The starting design is a 119-residue nanobody, and its target is a carrier domain-containing protein from Streptomyces. Nothing here has been tested in a lab: all structures and all effects on binding are a model's predictions.

Target sequence: MTSSTTTSTQTIEAEIRSCLTERFGVDSSSLESGVTFEGLELDSLALVELSDVLQESIGVTIADDDLNAEQTIGEAAALLLAKVHETEPTEQRS

Starting nanobody: QVQLVESGGGLVQAGGSLRLSCAASGSIADFNIPGWYRQAPGKQRELVAAILASGGLVYADSVKGRFTISRDNAKNTVYLQMNSLKPGDTAVYYCNLRKLVGGGAENYWGQGTQVTVSS

Predicted structure:
Amino acid sequence: MTSSTTTSTQTIEAEIRSCLTERFGVDSSSLESGVTFEGLELDSLALVELSDVLQESIGVTIADDDLNAEQTIGEAAALLLAKVHETEPTEQRS
Amino acid sequence: QVQLVESGGGLVQAGGSLRLSCAASGSIADFNIPGWYRQAPGKQRELVAAILASGGLVYADSVKGRFTISRDNAKNTVYLQMNSLKPGDTAVYYCNLRKLVGGGAENYWGQGTQVTVSS
């Protein structure tokens, strides 16, 4: 199965899509994982607001410039999943 | 601040079940992303399951449908129910709590509990 290295990205994508539809009024038909925030016409203020909402709903720290207009929903989900994973150095052996 | 102690690991046959517990020395309600991670020999530590602040559950694809994470705030305990175990689930399992502090996060880990699944 091809999903072991991309685990849980789809769960985070669903969080982003729910936020966009429920909080920002984005039409759900526009929310494929390949669409960019620029393609959804979100400006920089909307991205800051999206970051604040997602920080609260996911429970990780999201800096204002972590999300940007050029990202797809899938790319943003991968970034946020990485923040869920940031609990440990992946190469620590000592 | 908080101390975490995992228990419930052991040796089990493939197809069997185990329930891991992570007992915290204090209230877990103030922490973010209660979660279970595992590390097999020669591999990187990987996320197994976590509870988002929304209540949403995140699972590694390799365990989805077989493992269930839960919490009991009254007992200050995080659980991982592991069903349909496979030899590939063999690893040391760690629980983690995260506390957001100014500009970052503090991570609290248990000592780990060994799970060994025989074929």

Residues are numbered sequentially along each chain, not by an antibody scheme. The nanobody's CDR2 loop lies against the target's first helix, around Thr11 and Glu15, and hydrogen-bonds to the backbone of target Ser57 and Ile58. CDR1 and CDR3 meet the neighbouring loop at Gly59. CDR3 and the framework also hold the target's last helix and tail, from Lys83 to Thr87.

Each round edits the incumbent, the best nanobody so far. The first puts glutamine in place of Val58, a CDR2 residue resting on target Thr11. Carrying this edit, the modelled complex appears less stable than the incumbent's. No reliable pose emerges, and a longer, polar side chain may be unwelcome beside this helix.

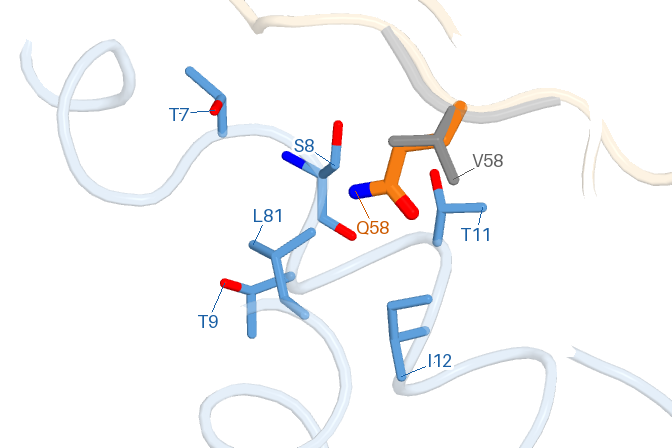
Glutamine in place of Val58, overlaid on the earlier pose near target Thr11, Ile12 and Leu81, with the old side chain gray, the new one orange and the target's residues blue. The close-ups each come from a single predicted structure, whose polar contacts are dashed; the text counts only contacts that most of the models share.

Round two pairs leucine in place of Gly56 (CDR2) with histidine in place of Asn96 (CDR3). The old residues only graze target Glu15 and Thr87, respectively. The predicted interface is likely worse than the incumbent's. The pose becomes uncertain, and either larger residue could be responsible.

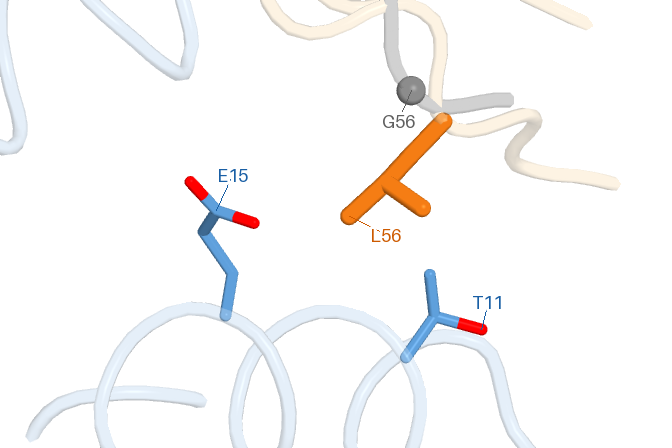
Leucine in place of Gly56, with target Thr11 and Glu15.

Round three makes two CDR3 edits: isoleucine in place of Leu100, which leans on target Gly59, and threonine in place of Ala105, which has no steady contact. After these, the binder is predicted to hold on more tightly, and it becomes the incumbent. Ile100 spreads across target Gln55, Gly59 and Val60, while Thr105 hydrogen-bonds to target Thr61. The wider packing, the new bond or both could explain the gain.

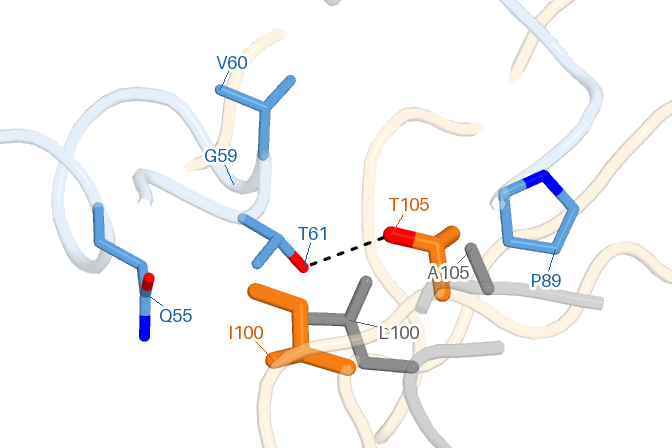
Isoleucine in place of Leu100 and threonine in place of Ala105, with target Gln55, Gly59, Val60 and Thr61.

Next comes threonine in place of Val101, a CDR3 residue with no lasting target contact. The thing to know is that it weakens the predicted interaction. Threonine finds no partner either, and the binder's Leu52 loses touch with target Ile58. Any effect is presumably indirect.

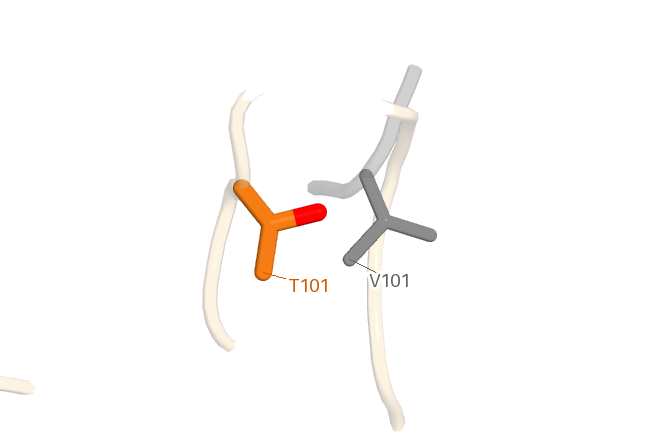
Threonine in place of Val101, with no target residue close enough to draw.

Round five tries serine in place of Asn32, which sits against target Gly59 from CDR1. The computed complex appears as stable as the incumbent's, so the incumbent stays. Serine keeps the contact and adds a hydrogen bond to that glycine's backbone, a reminder that an extra bond need not bring a net gain.

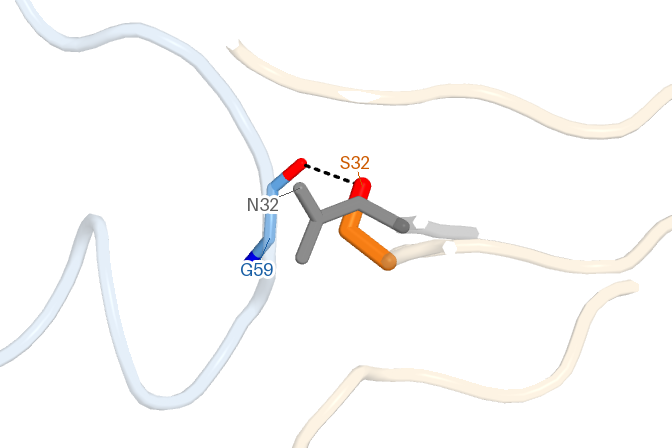
Serine in place of Asn32, with target Gly59.

Round six puts glycine in place of Ala53, a CDR2 residue that nestles against target Ser57 and Ile58 and bonds to both, backbone to backbone. The modelled interface is likely equal to the incumbent's, and alanine stays. Glycine loses the packing but keeps both bonds, suggesting that the backbone does the main work here.

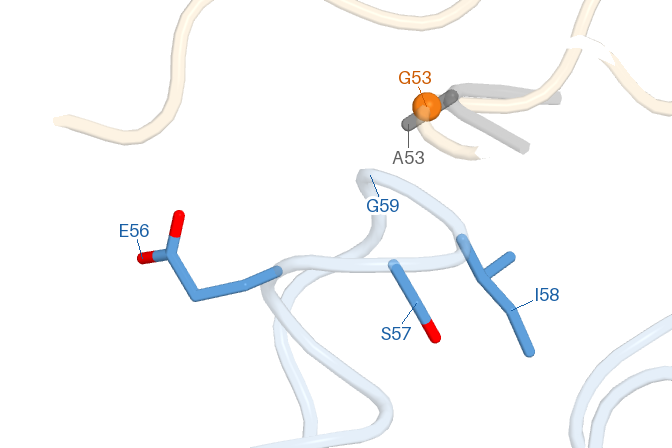
Glycine in place of Ala53, with target Ser57 and Ile58.

Next door is isoleucine in place of Leu52, which touches target Ile12, Glu15 and Ile58. After this edit, the binder is expected to grip more tightly, making it the new incumbent. Isoleucine has the same partners, while the binder's Val58 gains target Leu81 and its Ile33 loses target Val60. Branching closer to the backbone may seat CDR2 better between the helices.

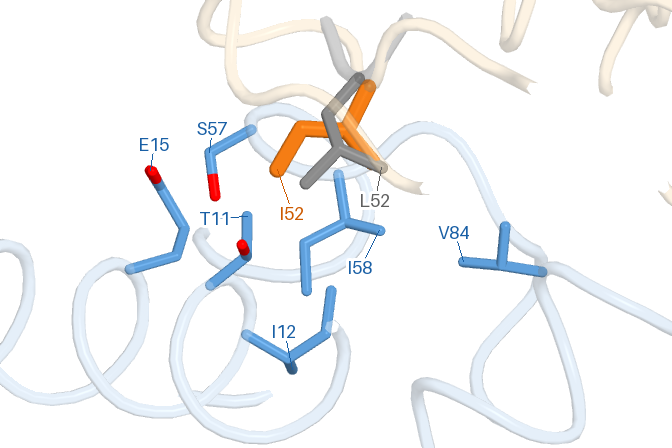
Isoleucine in place of Leu52, with target Ile12, Glu15 and Ile58.

Round eight tries leucine in place of Ala53, the residue paired with target Ser57 and Ile58. This weakens the predicted interaction. Leucine lies on target Ile58 and Gly59 but loses the backbone bond to Ser57, although the binder's Asn32 gains one to Gly59. The extra bulk probably disturbs a close fit.

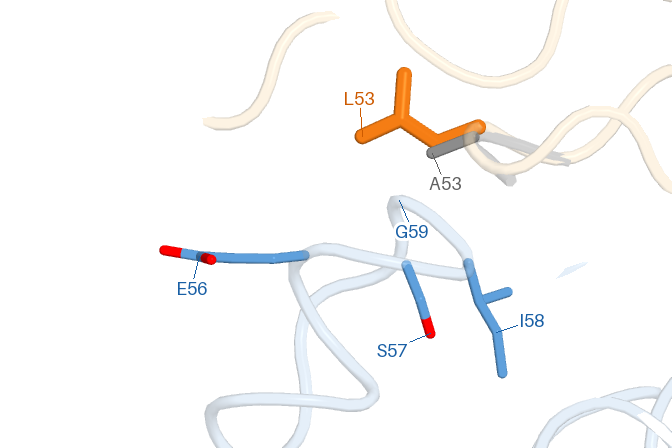
Leucine in place of Ala53, with target Ser57, Ile58 and Gly59.

Round nine has histidine in place of Asn32, beside target Gly59. Carrying it, the modelled complex appears less stable than the incumbent's. Histidine touches the same glycine, so the contacts offer no explanation, though its ring may fit less easily than asparagine or serine.

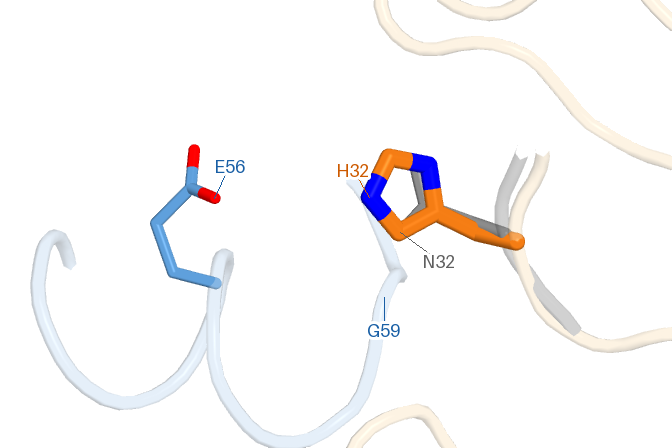
Histidine in place of Asn32, with target Glu56 and Gly59.

Round ten puts isoleucine in place of Arg98. This CDR3 arginine lies on target Val84 and hydrogen-bonds to the backbone of Lys83, Val84 and Glu86. The predicted interface is likely far worse than the incumbent's, and no dependable pose remains. A helix's end exposes carbonyl oxygens that suit arginine's positive, hydrogen-donating tip, and isoleucine's inability to serve them is the probable cause.

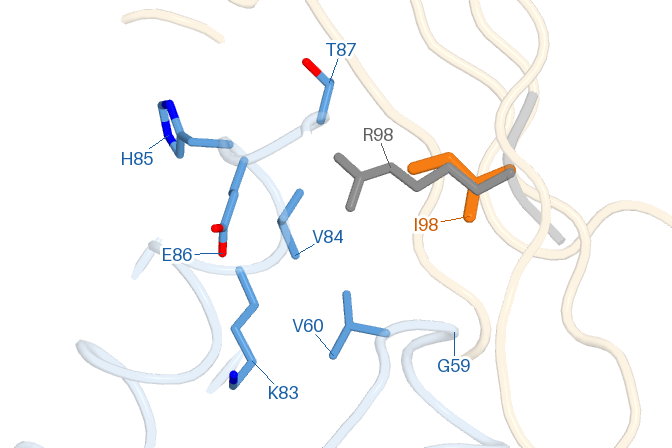
Isoleucine in place of Arg98, overlaid on the earlier pose near target Lys83, Val84 and Glu86.

Round eleven combines asparagine in place of Ala53, the partner of target Ser57 and Ile58, with arginine in place of Gly56, which now brushes target Thr11. After both, the binder is predicted to hold on far more loosely. It has no convincing pose. Crowding around CDR2 is plausible, but the two edits cannot be separated.

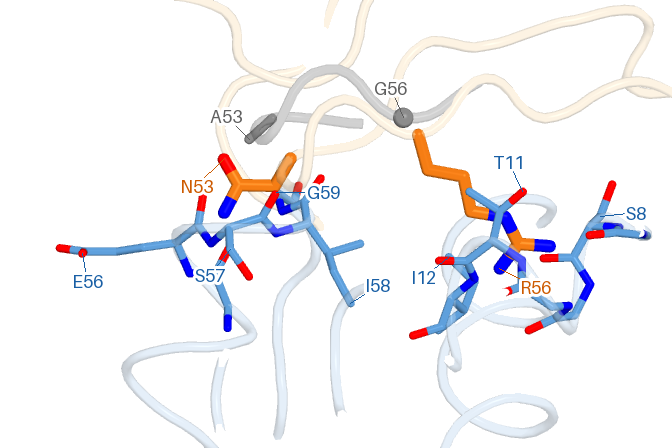
Asparagine in place of Ala53 and arginine in place of Gly56, overlaid on the earlier pose near target Thr11, Ser57 and Ile58.

Round twelve brings threonine in place of Ile100, which covers target Gln55, Gly59 and Val60, and aspartate in place of Asn107, a CDR3 residue that touches target Thr87 and bonds to its backbone. Together they weaken the predicted interaction. Thr100 trades its packing for a bond to the Gly59 backbone. Asp107 touches target Thr87 and Glu88 and bonds to the latter's backbone, but brings two negative charges close together. That repulsion may contribute, as may the binder's Arg98 no longer lying on Val84.

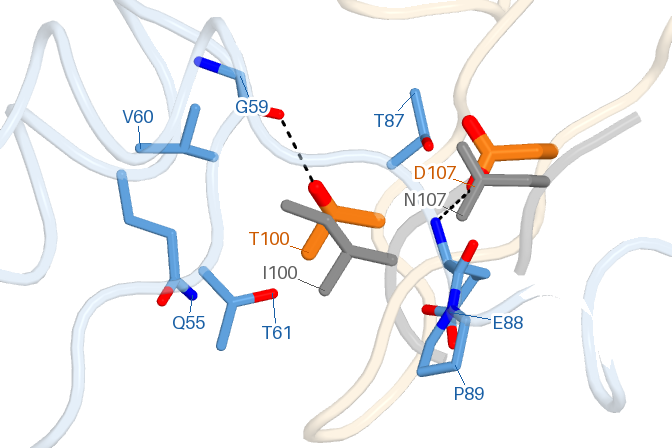
Threonine in place of Ile100 and aspartate in place of Asn107, with target Gly59, Thr87 and Glu88.

Round thirteen tries leucine in place of Ile33, which spans target Gly59 and Val84 from CDR1. The computed complex appears more stable, and this design takes over as incumbent. Leucine keeps both partners, and framework Leu47 now reaches Val84 too. The binder's Ile52 loses target Ile12, and its Asn107 loses the bond to Thr87. A snugger hydrophobic fit around Val84 may outweigh those losses.

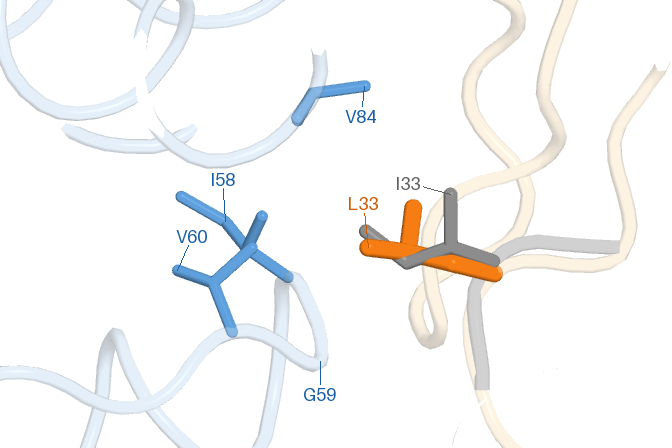
Leucine in place of Ile33, with target Gly59 and Val84.

Round fourteen puts leucine in place of Ile52, currently against target Glu15 and Ile58. The modelled interface is likely worse than the incumbent's. Leucine regains target Ile12, but the binder's Leu57 loses a backbone bond to target Thr11, and its Ile100 loses Gly59. Isoleucine has now prevailed in two settings, perhaps because of how it positions the surrounding loop.

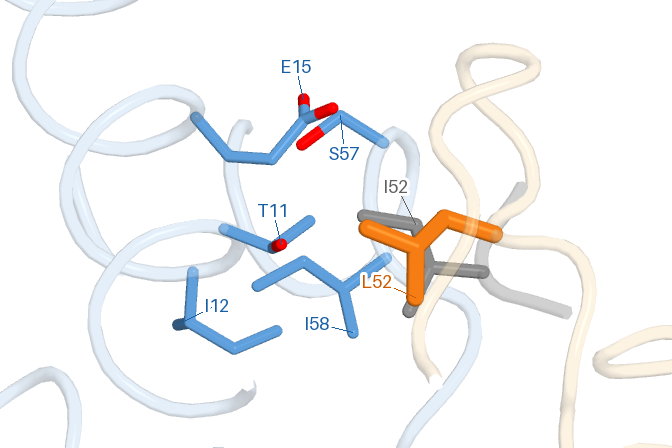
Leucine in place of Ile52, with target Ile12, Glu15 and Ile58.

Round fifteen pairs lysine in place of Ile100, still on target Gln55, Gly59 and Val60, with tyrosine in place of Asn107, which by now only skims target Glu88 and Thr90. After these edits, the binder is expected to hold on more tightly, and both pass into the incumbent. Lys100 hardly reaches Gln55, whereas Tyr107 lies along target Thr87, Glu88 and Pro89. Aromatic rings stack well on proline, and lysine's charge could suit this acidic target, but neither edit is tested alone.

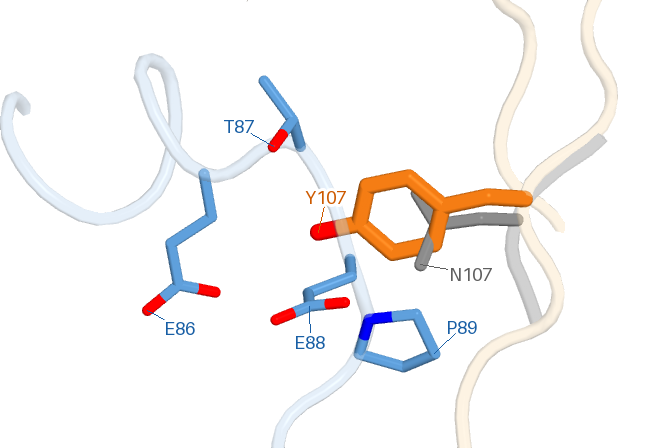
Tyrosine in place of Asn107, with target Thr87, Glu88 and Pro89.

Round sixteen has tryptophan in place of Ser54. This CDR2 serine hydrogen-bonds to target Glu15 and sits against target Ser57, joined backbone to backbone. The edit greatly weakens the predicted interaction. No trustworthy pose is found, probably because a large ring cannot stand in for a small hydroxyl beside the glutamate.

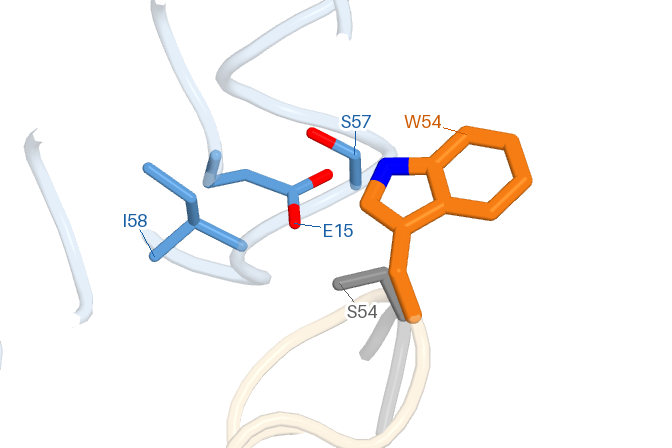
Tryptophan in place of Ser54, overlaid on the earlier pose near target Glu15, Ser57 and Ile58.

Round seventeen puts isoleucine in place of Ala53 and leucine in place of Ser54, the pair holding target Glu15, Ser57 and Ile58. Carrying both, the modelled complex appears far less stable than the incumbent's. The new residues still touch those partners and bond to the Ser57 backbone, but the hydrogen bonds to Glu15 and Ile58 are gone. Hydrophobic bulk seems a poor exchange for them.

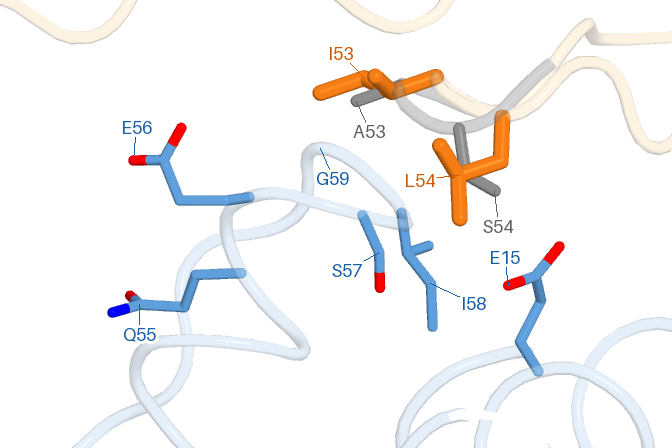
Isoleucine in place of Ala53 and leucine in place of Ser54, with target Glu15, Ser57 and Ile58.

Round eighteen combines leucine in place of Ala53, against target Ser57 and Ile58, with isoleucine in place of Gly104, a CDR3 residue without a steady contact. The predicted interface is likely worse than the incumbent's. Ile104 finds no partner, while Leu53 touches target Glu56 and Ser57 and this time keeps both backbone bonds. A lost bond therefore cannot explain this result, although bulk at 53 or lost flexibility at 104 might.

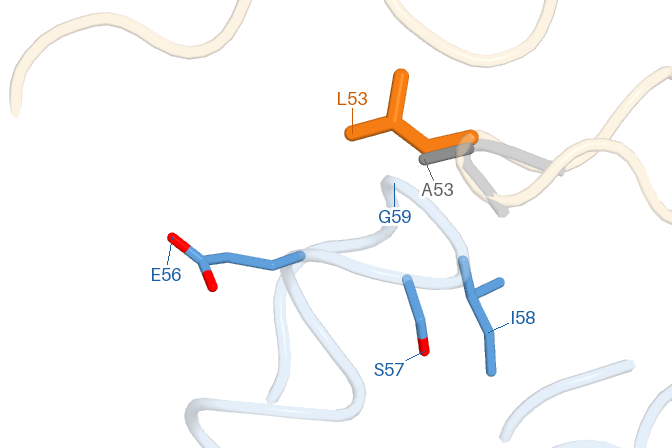
Leucine in place of Ala53, with target Glu56, Ser57 and Ile58.

Round nineteen tries isoleucine in place of the binder's Val58, now in faint contact with target Ser8, Thr11, Ile12, Leu81 and Val84. After this edit, the binder is predicted to hold on about as tightly as the incumbent, so valine stays. Isoleucine settles against all of those but Val84. Given glutamine's result, this spot seems to prefer a hydrophobic residue without rewarding extra size.

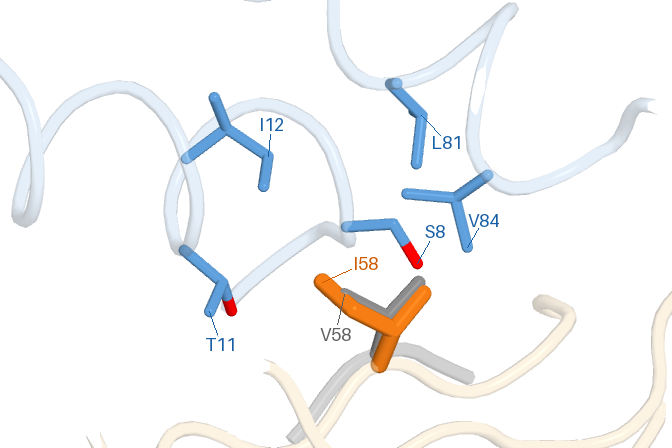
Isoleucine in place of Val58, with target Ser8, Thr11, Ile12 and Leu81.

The best design overall is the one from round fifteen, carrying Leu33, Ile52, Lys100, Thr105 and Tyr107. Its modelled interface is confident, and it is predicted to bind far better than the starting nanobody.

Final nanobody: QVQLVESGGGLVQAGGSLRLSCAASGSIADFNLPGWYRQAPGKQRELVAAIIASGGLVYADSVKGRFTISRDNAKNTVYLQMNSLKPGDTAVYYCNLRKKVGGGTEYYWGQGTQVTVSS

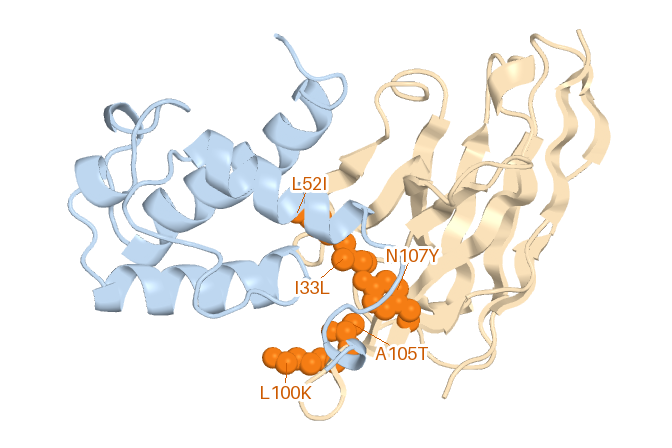
The whole final complex, with the target pale blue, the binder pale orange and side chains that differ from the start as orange spheres.

Against this target, the predictions favor a compact CDR2: alanine or glycine at binder position 53 to pair with the backbone of target Ser57 and Ile58, and serine at 54 for target Glu15. They favor arginine at 98 to cap the target's last helix, supported by framework Tyr37 and Leu47 around target Val84 and His85. Hydrophobic shape matters too, with leucine preferred at binder position 33, isoleucine at 52, and valine or isoleucine at 58. Threonine at 105 for target Thr61, tyrosine at 107 for the tail and lysine at 100 belong to the favored design, though each arrived with another edit.

The predictions discourage bulk at binder positions 53 and 54, histidine at 32, glutamine at 58, threonine at 101 and giving up Arg98. On weaker evidence from paired edits, they also argue against replacing the binder's Gly56 with a large residue or placing a negative charge beside target Glu88.